User: What is the target?

Expert: It is a probable endolytic peptidoglycan transglycosylase, RlpA, from Hymenobacter. The site combines short strands with neighbouring loops.

User: Here is the target sequence, possibly a single domain: MGACVTGRSPAPYTESGIGTYYADKFEGRPTASGTTYRSRQLTAAHKTLPFGTVVRVTNPRNGRSVEVTITDRGPHVKGRIIDLSKEAARRIGIFGQGMAPVELRVVRAAPSR

And the starting antibody Fv: VH: EVQLLQSGAELVRPGALVKLSCKASGFTLNKYIIHWVKQRPEQGLEWFGWIVPIFGLPIYDPKFQGKASITADTSSNTAYLQLSSLTSEDTAVYYCAGNRLGTNELPYWGQGTSVTVSS VL: DVLMTQTPLSLPVSLGDQASISCRSSQSLLTYYGLDFLEWYLQKPGQSPKLLIYKASNRFSGVPDRFSGSGSGTDFTLKISRVEAEDLGVYYCFQNLQNLDTFGGGTKLEIK

A model of the two together, with the target as the first chain:
Amino acid sequence: MGACVTGRSPAPYTESGIGTYYADKFEGRPTASGTTYRSRQLTAAHKTLPFGTVVRVTNPRNGRSVEVTITDRGPHVKGRIIDLSKEAARRIGIFGQGMAPVELRVVRAAPSR
Amino acid sequence: EVQLLQSGAELVRPGALVKLSCKASGFTLNKYIIHWVKQRPEQGLEWFGWIVPIFGLPIYDPKFQGKASITADTSSNTAYLQLSSLTSEDTAVYYCAGNRLGTNELPYWGQGTSVTVSS
Amino acid sequence: DVLMTQTPLSLPVSLGDQASISCRSSQSLLTYYGLDFLEWYLQKPGQSPKLLIYKASNRFSGVPDRFSGSGSGTDFTLKISRVEAEDLGVYYCFQNLQNLDTFGGGTKLEIK
Repeated sequence: MGACVTGRSPAPYTESGIGTYYADKFEGRPTASGTTYRSRQLTAAHKTLPFGTVVRVTNPRNGRSVEVTITDRGPHVKGRIIDLSKEAARRIGIFGQGMAPVELRVVRAAPSR
Repeated sequence: EVQLLQSGAELVRPGALVKLSCKASGFTLNKYIIHWVKQRPEQGLEWFGWIVPIFGLPIYDPKFQGKASITADTSSNTAYLQLSSLTSEDTAVYYCAGNRLGTNELPYWGQGTSVTVSS
Repeated sequence: DVLMTQTPLSLPVSLGDQASISCRSSQSLLTYYGLDFLEWYLQKPGQSPKLLIYKASNRFSGVPDRFSGSGSGTDFTLKISRVEAEDLGVYYCFQNLQNLDTFGGGTKLEIK
């Protein structure tokens, strides 16, 4: 008859795709959120998640994860779903080609206003 | 010379399964994304998925999940599209297209594979 | 979903005419950094699609300069300054800003 509603919070946002990281030349540049990019901070760019959202990024090849705050927009390159700060990329072991498969999970919503 | 060469035309029965191939020459699939596009007779282009062959990561339009399975074999430099539970709505030309990792535009297109689902 | 609407559906022309094709998206294709992720493709009869324009206004290599793209955000235009016989076919706009790409419905450029 009607839809079955189990009455719990919606499933957390998840996404799979290519993760990359900021090139060194972006150090000190403004981001879309108005913050300054610092390679040592745990931050990322995402196409649509609200600024301030915290996501867990997992490299499925090695099982390593890092939590990052969304502070910027992009990447606008096909297949790429997140650009990590250099420190975040280091923690999940992105090497070689500068990219890796990643899985994202929202772990904390952006603060109101 | 960069080419995507697709497998030949298929005439199949409803309910059957078909696997189409898209072989790259002049480049390695490891450096590209391969897209699949459907075009029913006298109708428009309909993108329905892509794969990142180096990582084996397919992405699908939700309307095509369960219908299409996109895979790639980097050792043979070939991408594949498998279509299952075929109906007359699956009668179409299927194109593969490619973009280099780091870009968005699709300059490379295969010639298309015609699939006809006939009772 | 990003819906792409093209007008007109059919555009009859005489050779040498200027042609203009419109594409509208249901969501802005303009990024914070000022790029529009809109492309134009031509499919000639019996052929695979061919890339003409990317990022709204950039001609792809080998595309004649009689083709030009313009617009931003949600409204885009493809113009052909002098239509030649080889330009006949169906034109598609295409958005690739989101992970799920979308073609417009097509505009058939044909002789009167």

Expert: H: and L: mark the binder's heavy and light chains, each numbered sequentially; unprefixed residues are the target's. All structures and outcomes here are computed, not measured.

User: What happens with H: leucine 57 to phenylalanine, L: tyrosine 33 to phenylalanine and L: asparagine 96 to leucine? The old residues respectively contact Gly17 and Pro101, hydrogen-bond to Asp72, and graze Lys78.

Expert: The variant is predicted to be deleterious. H:Phe57 adds Ser16, L:Phe33 meets His76 and L:Leu96 meets Lys78, but hydrogen bonds to Asp72, Glu15 and Lys78 disappear, perhaps outweighing the gains.

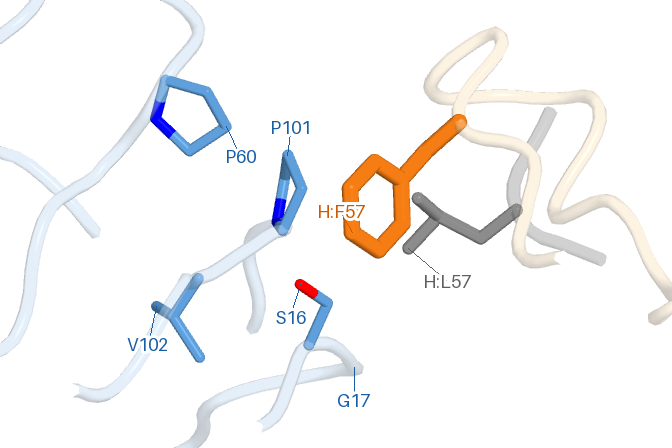
H: leucine 57 to phenylalanine near Ser16, Gly17 and Pro101, with old side chain gray, new orange and target blue. The close-ups each come from a single predicted structure, whose polar contacts are dashed; only those that persist from model to model count as bonds in the text.

User: And H: leucine 57 to phenylalanine with L: tyrosine 33 to asparagine, the same two starting contacts?

Expert: This is also predicted to be deleterious. H:Phe57 again reaches Ser16, but L:Asn33 has no steady partner, probably being too short for Asp72.

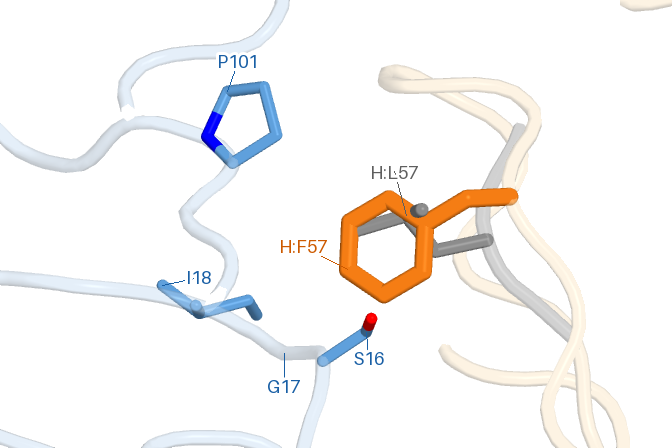
H: leucine 57 to phenylalanine beside Ser16, Gly17 and Pro101.

User: What about H: tryptophan 50 to methionine, L: tyrosine 32 to threonine and L: leucine 97 to serine? These rest on Gly79, Ala32 and His76.

Expert: The predicted effect is deleterious. H:Met50 shifts to Lys78, the smaller light-chain residues mostly lose touch, and three hydrogen bonds go. Lost bulk may loosen the fit.

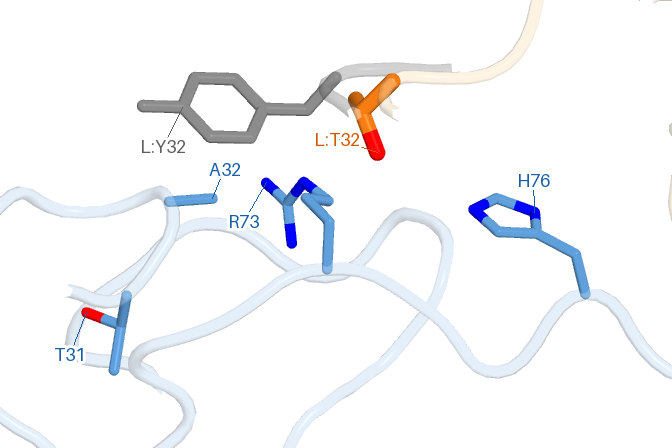
L: tyrosine 32 to threonine near Ala32, Arg73 and His76.

User: Consider H: asparagine 99, which grazes Lys78, to arginine, and L: tyrosine 33, Asp72's partner, to histidine.

Expert: The pair is predicted to be strongly deleterious. No reliable binding arrangement emerges, so repulsion between H:Arg99 and Lys78 is only a guess.

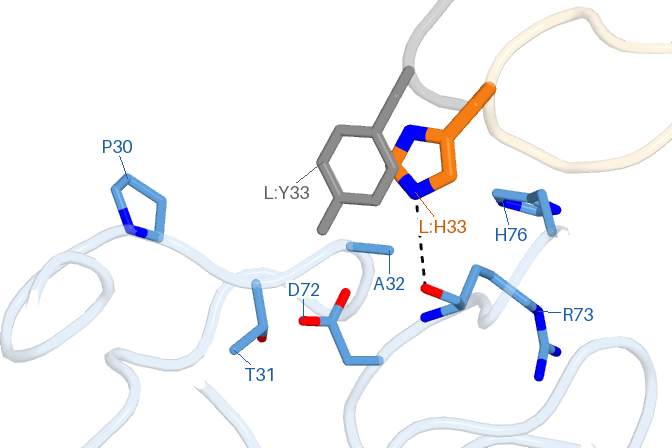
L: tyrosine 33 to histidine near Asp72, Arg73 and His76.

User: Suppose H: leucine 57 to phenylalanine joins L: tyrosine 32 to phenylalanine and L: tyrosine 33 to arginine, at the Gly17/Pro101, Ala32 and Asp72 contacts?

Expert: This is predicted to be neutral, so the parent sequence stays. L:Phe32 adds Thr31, and L:Arg33 forms a salt bridge with Asp72, plausibly substituting for the hydrogen bond.

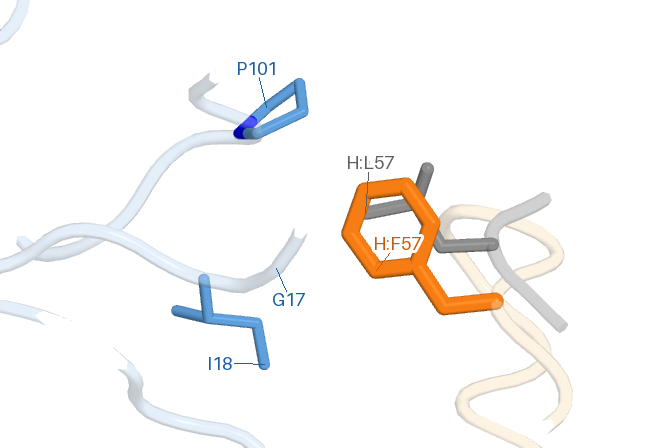
H: leucine 57 to phenylalanine with Gly17, Ile18 and Pro101.

User: How about H: proline 58, which has no steady contact, to alanine, and L: leucine 97, against His76, to phenylalanine?

Expert: The variant is predicted to be beneficial and becomes the parent sequence. L:Phe97 keeps His76, perhaps favoring ring-on-ring packing, and H:Ile59 gains Ser16. H:Ala58 could only act indirectly. The Asp72 hydrogen bond goes, so it appears dispensable.

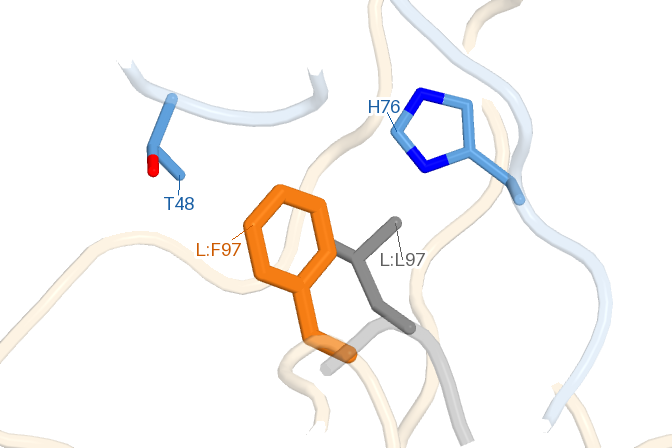
L: leucine 97 to phenylalanine beside Thr48 and His76.

User: Now take H: phenylalanine 55 to asparagine, L: tyrosine 32 to phenylalanine and L: tyrosine 33 to arginine. H:Phe55 covers Ile18, Met99, Ala100 and Pro101; L:Tyr32 contacts Ala32 and Arg73; L:Tyr33 brushes Arg73 and His76.

Expert: A strongly deleterious result is predicted, and the complex cannot be placed confidently. Both light-chain changes appeared in the neutral variant, so suspicion falls on putting polar asparagine against a hydrophobic patch.

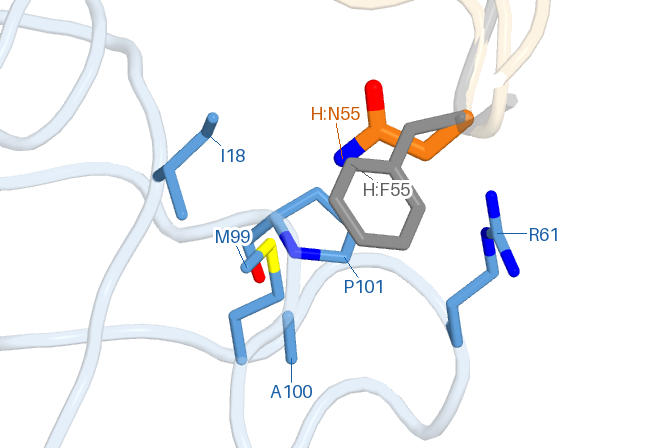
H: phenylalanine 55 to asparagine, overlaid on the earlier pose, near Ile18, Met99 and Pro101.

User: And H: leucine 29 to isoleucine, H: phenylalanine 55 to leucine and L: phenylalanine 37 to leucine? The first lacks steady contact, the second covers that patch, and the third meets His76.

Expert: Together they are predicted to be beneficial, giving a new parent sequence. H:Leu55 keeps the patch and a backbone hydrogen bond to Arg61, while L:Leu37 only skims His76. H:Leu57 regains Pro101 and H:Asn104 regains a bond to Lys78's backbone, suggesting better seating.

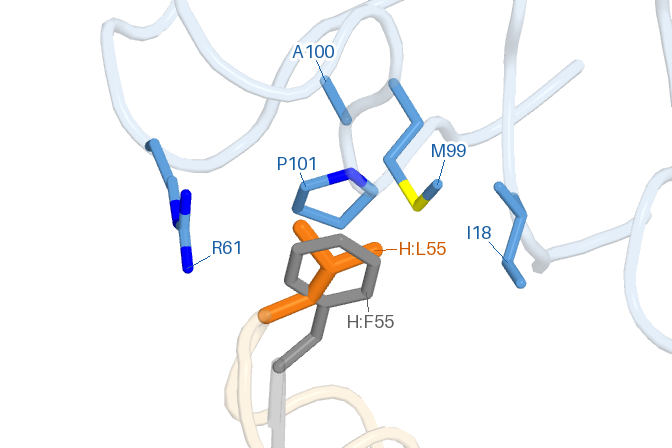
H: phenylalanine 55 to leucine among Ile18, Arg61, Met99, Ala100 and Pro101.

User: What of H: leucine 55 to phenylalanine on that patch, H: glycine 102 to phenylalanine near Val77 and Arg80, and L: threonine 31 to glutamine at His76?

Expert: These are predicted to be strongly deleterious. H:Phe102 reaches Thr20, Val77, Arg80 and Met99, and the other two keep their partners, but H:Trp50 loses Lys78 and H:Leu57 loses Pro101. Added bulk may displace neighbours.

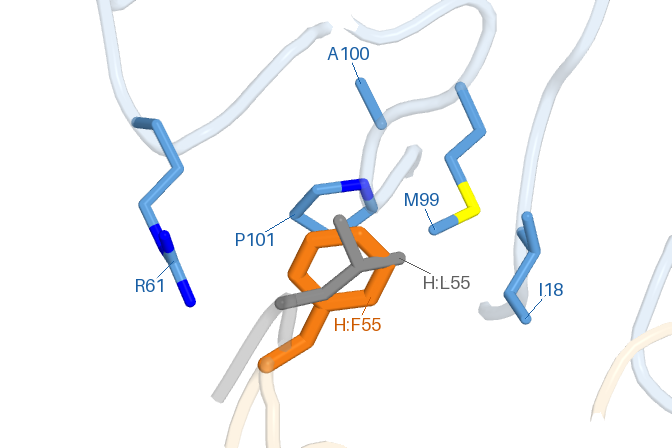
H: leucine 55 to phenylalanine among Ile18, Arg61, Met99 and Pro101.

User: Take H: isoleucine 29 to leucine, H: glycine 102 to phenylalanine and H: asparagine 104 to proline. The first makes no steady contact, the second grazes Val77 and Arg80, and the third hydrogen-bonds to the His76 and Lys78 backbone.

Expert: The prediction is strongly deleterious. H:Phe102 adds packing, but proline cannot donate those hydrogen bonds. Losing glycine's flexibility may also strain CDR-H3.

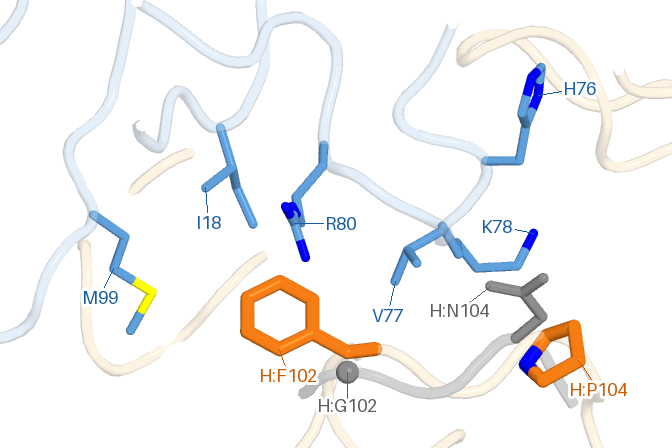
H: glycine 102 to phenylalanine and H: asparagine 104 to proline near His76, Val77, Lys78 and Arg80.

User: What about H: leucine 55 to tyrosine, H: isoleucine 59 to valine and L: leucine 37 to valine, at the hydrophobic patch, Ser16 and the edge of His76?

Expert: This variant is predicted to be deleterious. H:Tyr55 hydrogen-bonds to Met99's backbone, but both valines retreat from their partners and L:Phe97 loses Thr48. The shorter side chains probably leave gaps.

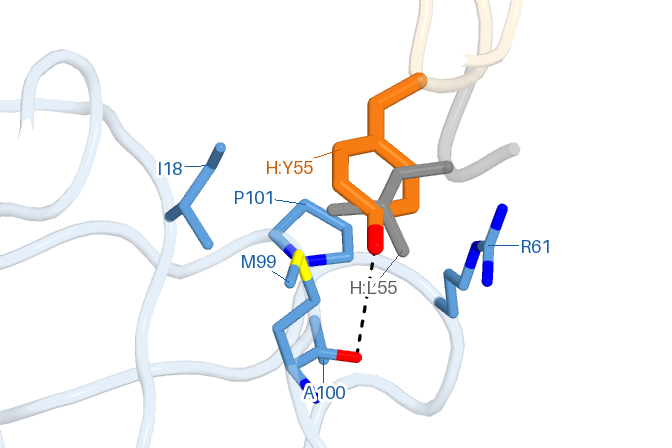
H: leucine 55 to tyrosine among Ile18, Arg61, Met99 and Pro101.

User: And H: leucine 57 to threonine, L: tyrosine 33 to glutamine and L: aspartate 101 to glutamine? They currently contact Gly17, Ile18 and Pro101; lie against His76; and salt-bridge Lys78.

Expert: The set is predicted to be strongly deleterious. The binder repositions, with L:Gln33 bonding to His76's backbone, H:Thr57 leaving its partners and L:Gln101 unpaired. Losing the salt bridge plausibly removes an anchor.

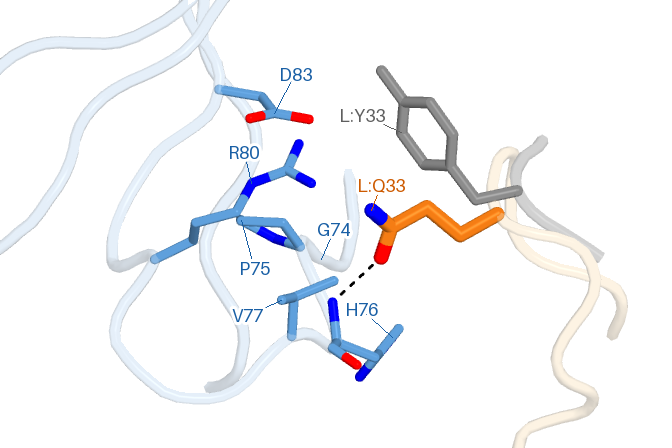
L: tyrosine 33 to glutamine near Pro75 and His76, with the old binder overlaid on the new pose.

User: Consider H: isoleucine 33, against Lys78, to leucine, and H: valine 52, against Ile18, to alanine.

Expert: The pair is predicted to be beneficial and is carried forward. H:Leu33 keeps Lys78, which H:Asn99 now also contacts. H:Ala52 recedes from Ile18, possibly making room for H:Trp50, which moves there from Lys78.

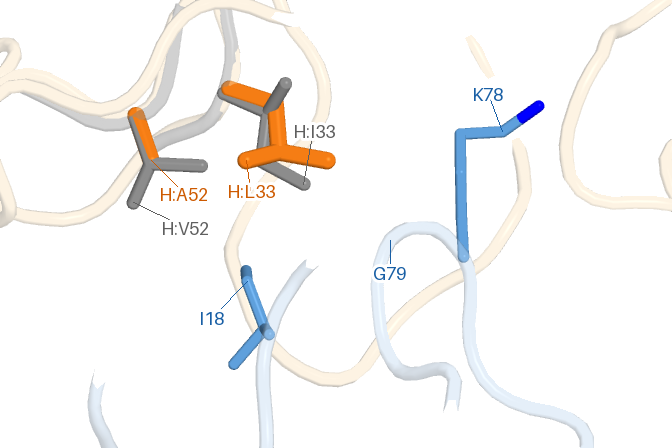
H: isoleucine 33 to leucine and H: valine 52 to alanine near Ile18, Lys78 and Gly79.

User: How about H: leucine 33 to asparagine, H: threonine 103 to aspartate and L: tyrosine 32 to phenylalanine? They respectively contact Lys78, graze Val77 and Lys78, and meet Ala32 and Arg73.

Expert: Strongly deleterious is the prediction. L:Phe32 keeps its partners, H:Asp103 forms no salt bridge, and H:Asn33 hardly reaches Lys78. The lysine's hydrocarbon stem likely prefers a nonpolar neighbour.

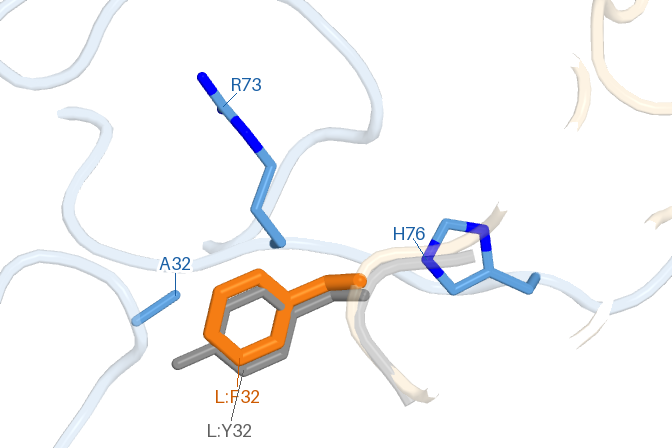
L: tyrosine 32 to phenylalanine beside Ala32, Arg73 and His76.

User: Which design is best overall?

Expert: The one carrying H:Ile29, H:Leu33, H:Ala52, H:Leu55, H:Ala58, L:Leu37 and L:Phe97, predicted to be far better than the start: VH: EVQLLQSGAELVRPGALVKLSCKASGFTINKYLIHWVKQRPEQGLEWFGWIAPILGLAIYDPKFQGKASITADTSSNTAYLQLSSLTSEDTAVYYCAGNRLGTNELPYWGQGTSVTVSS VL: DVLMTQTPLSLPVSLGDQASISCRSSQSLLTYYGLDLLEWYLQKPGQSPKLLIYKASNRFSGVPDRFSGSGSGTDFTLKISRVEAEDLGVYYCFQNFQNLDTFGGGTKLEIK

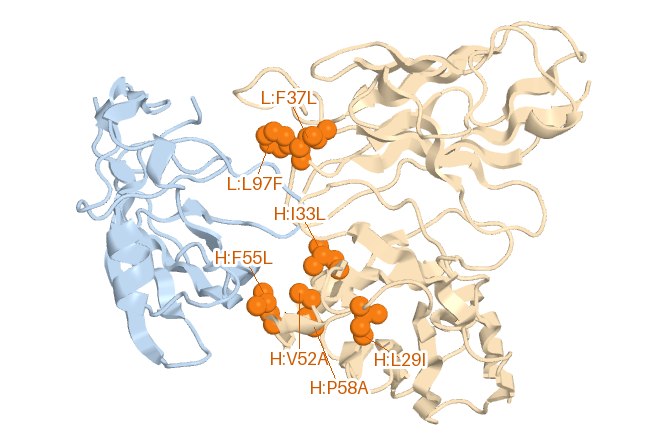
The whole complex, target pale blue and binder pale orange, with changed side chains as orange spheres.

User: What does this target want from a binder?

Expert: Changes always came in groups, so individual credit is uncertain. Around Lys78, the predictions favor an acid at L:101, a hydrophobic residue at H:33 and backbone hydrogen bonds from H:Asn104. Over Ile18, Met99 and Pro101, they favor leucines at H:55 and H:57, with a small H:52 beside H:Trp50. His76 suits aromatic rings at L:97 and L:33. They disfavor polar replacements at the heavy chain's hydrophobic contacts, phenylalanine at H:102, proline at H:104 and arginine at H:99.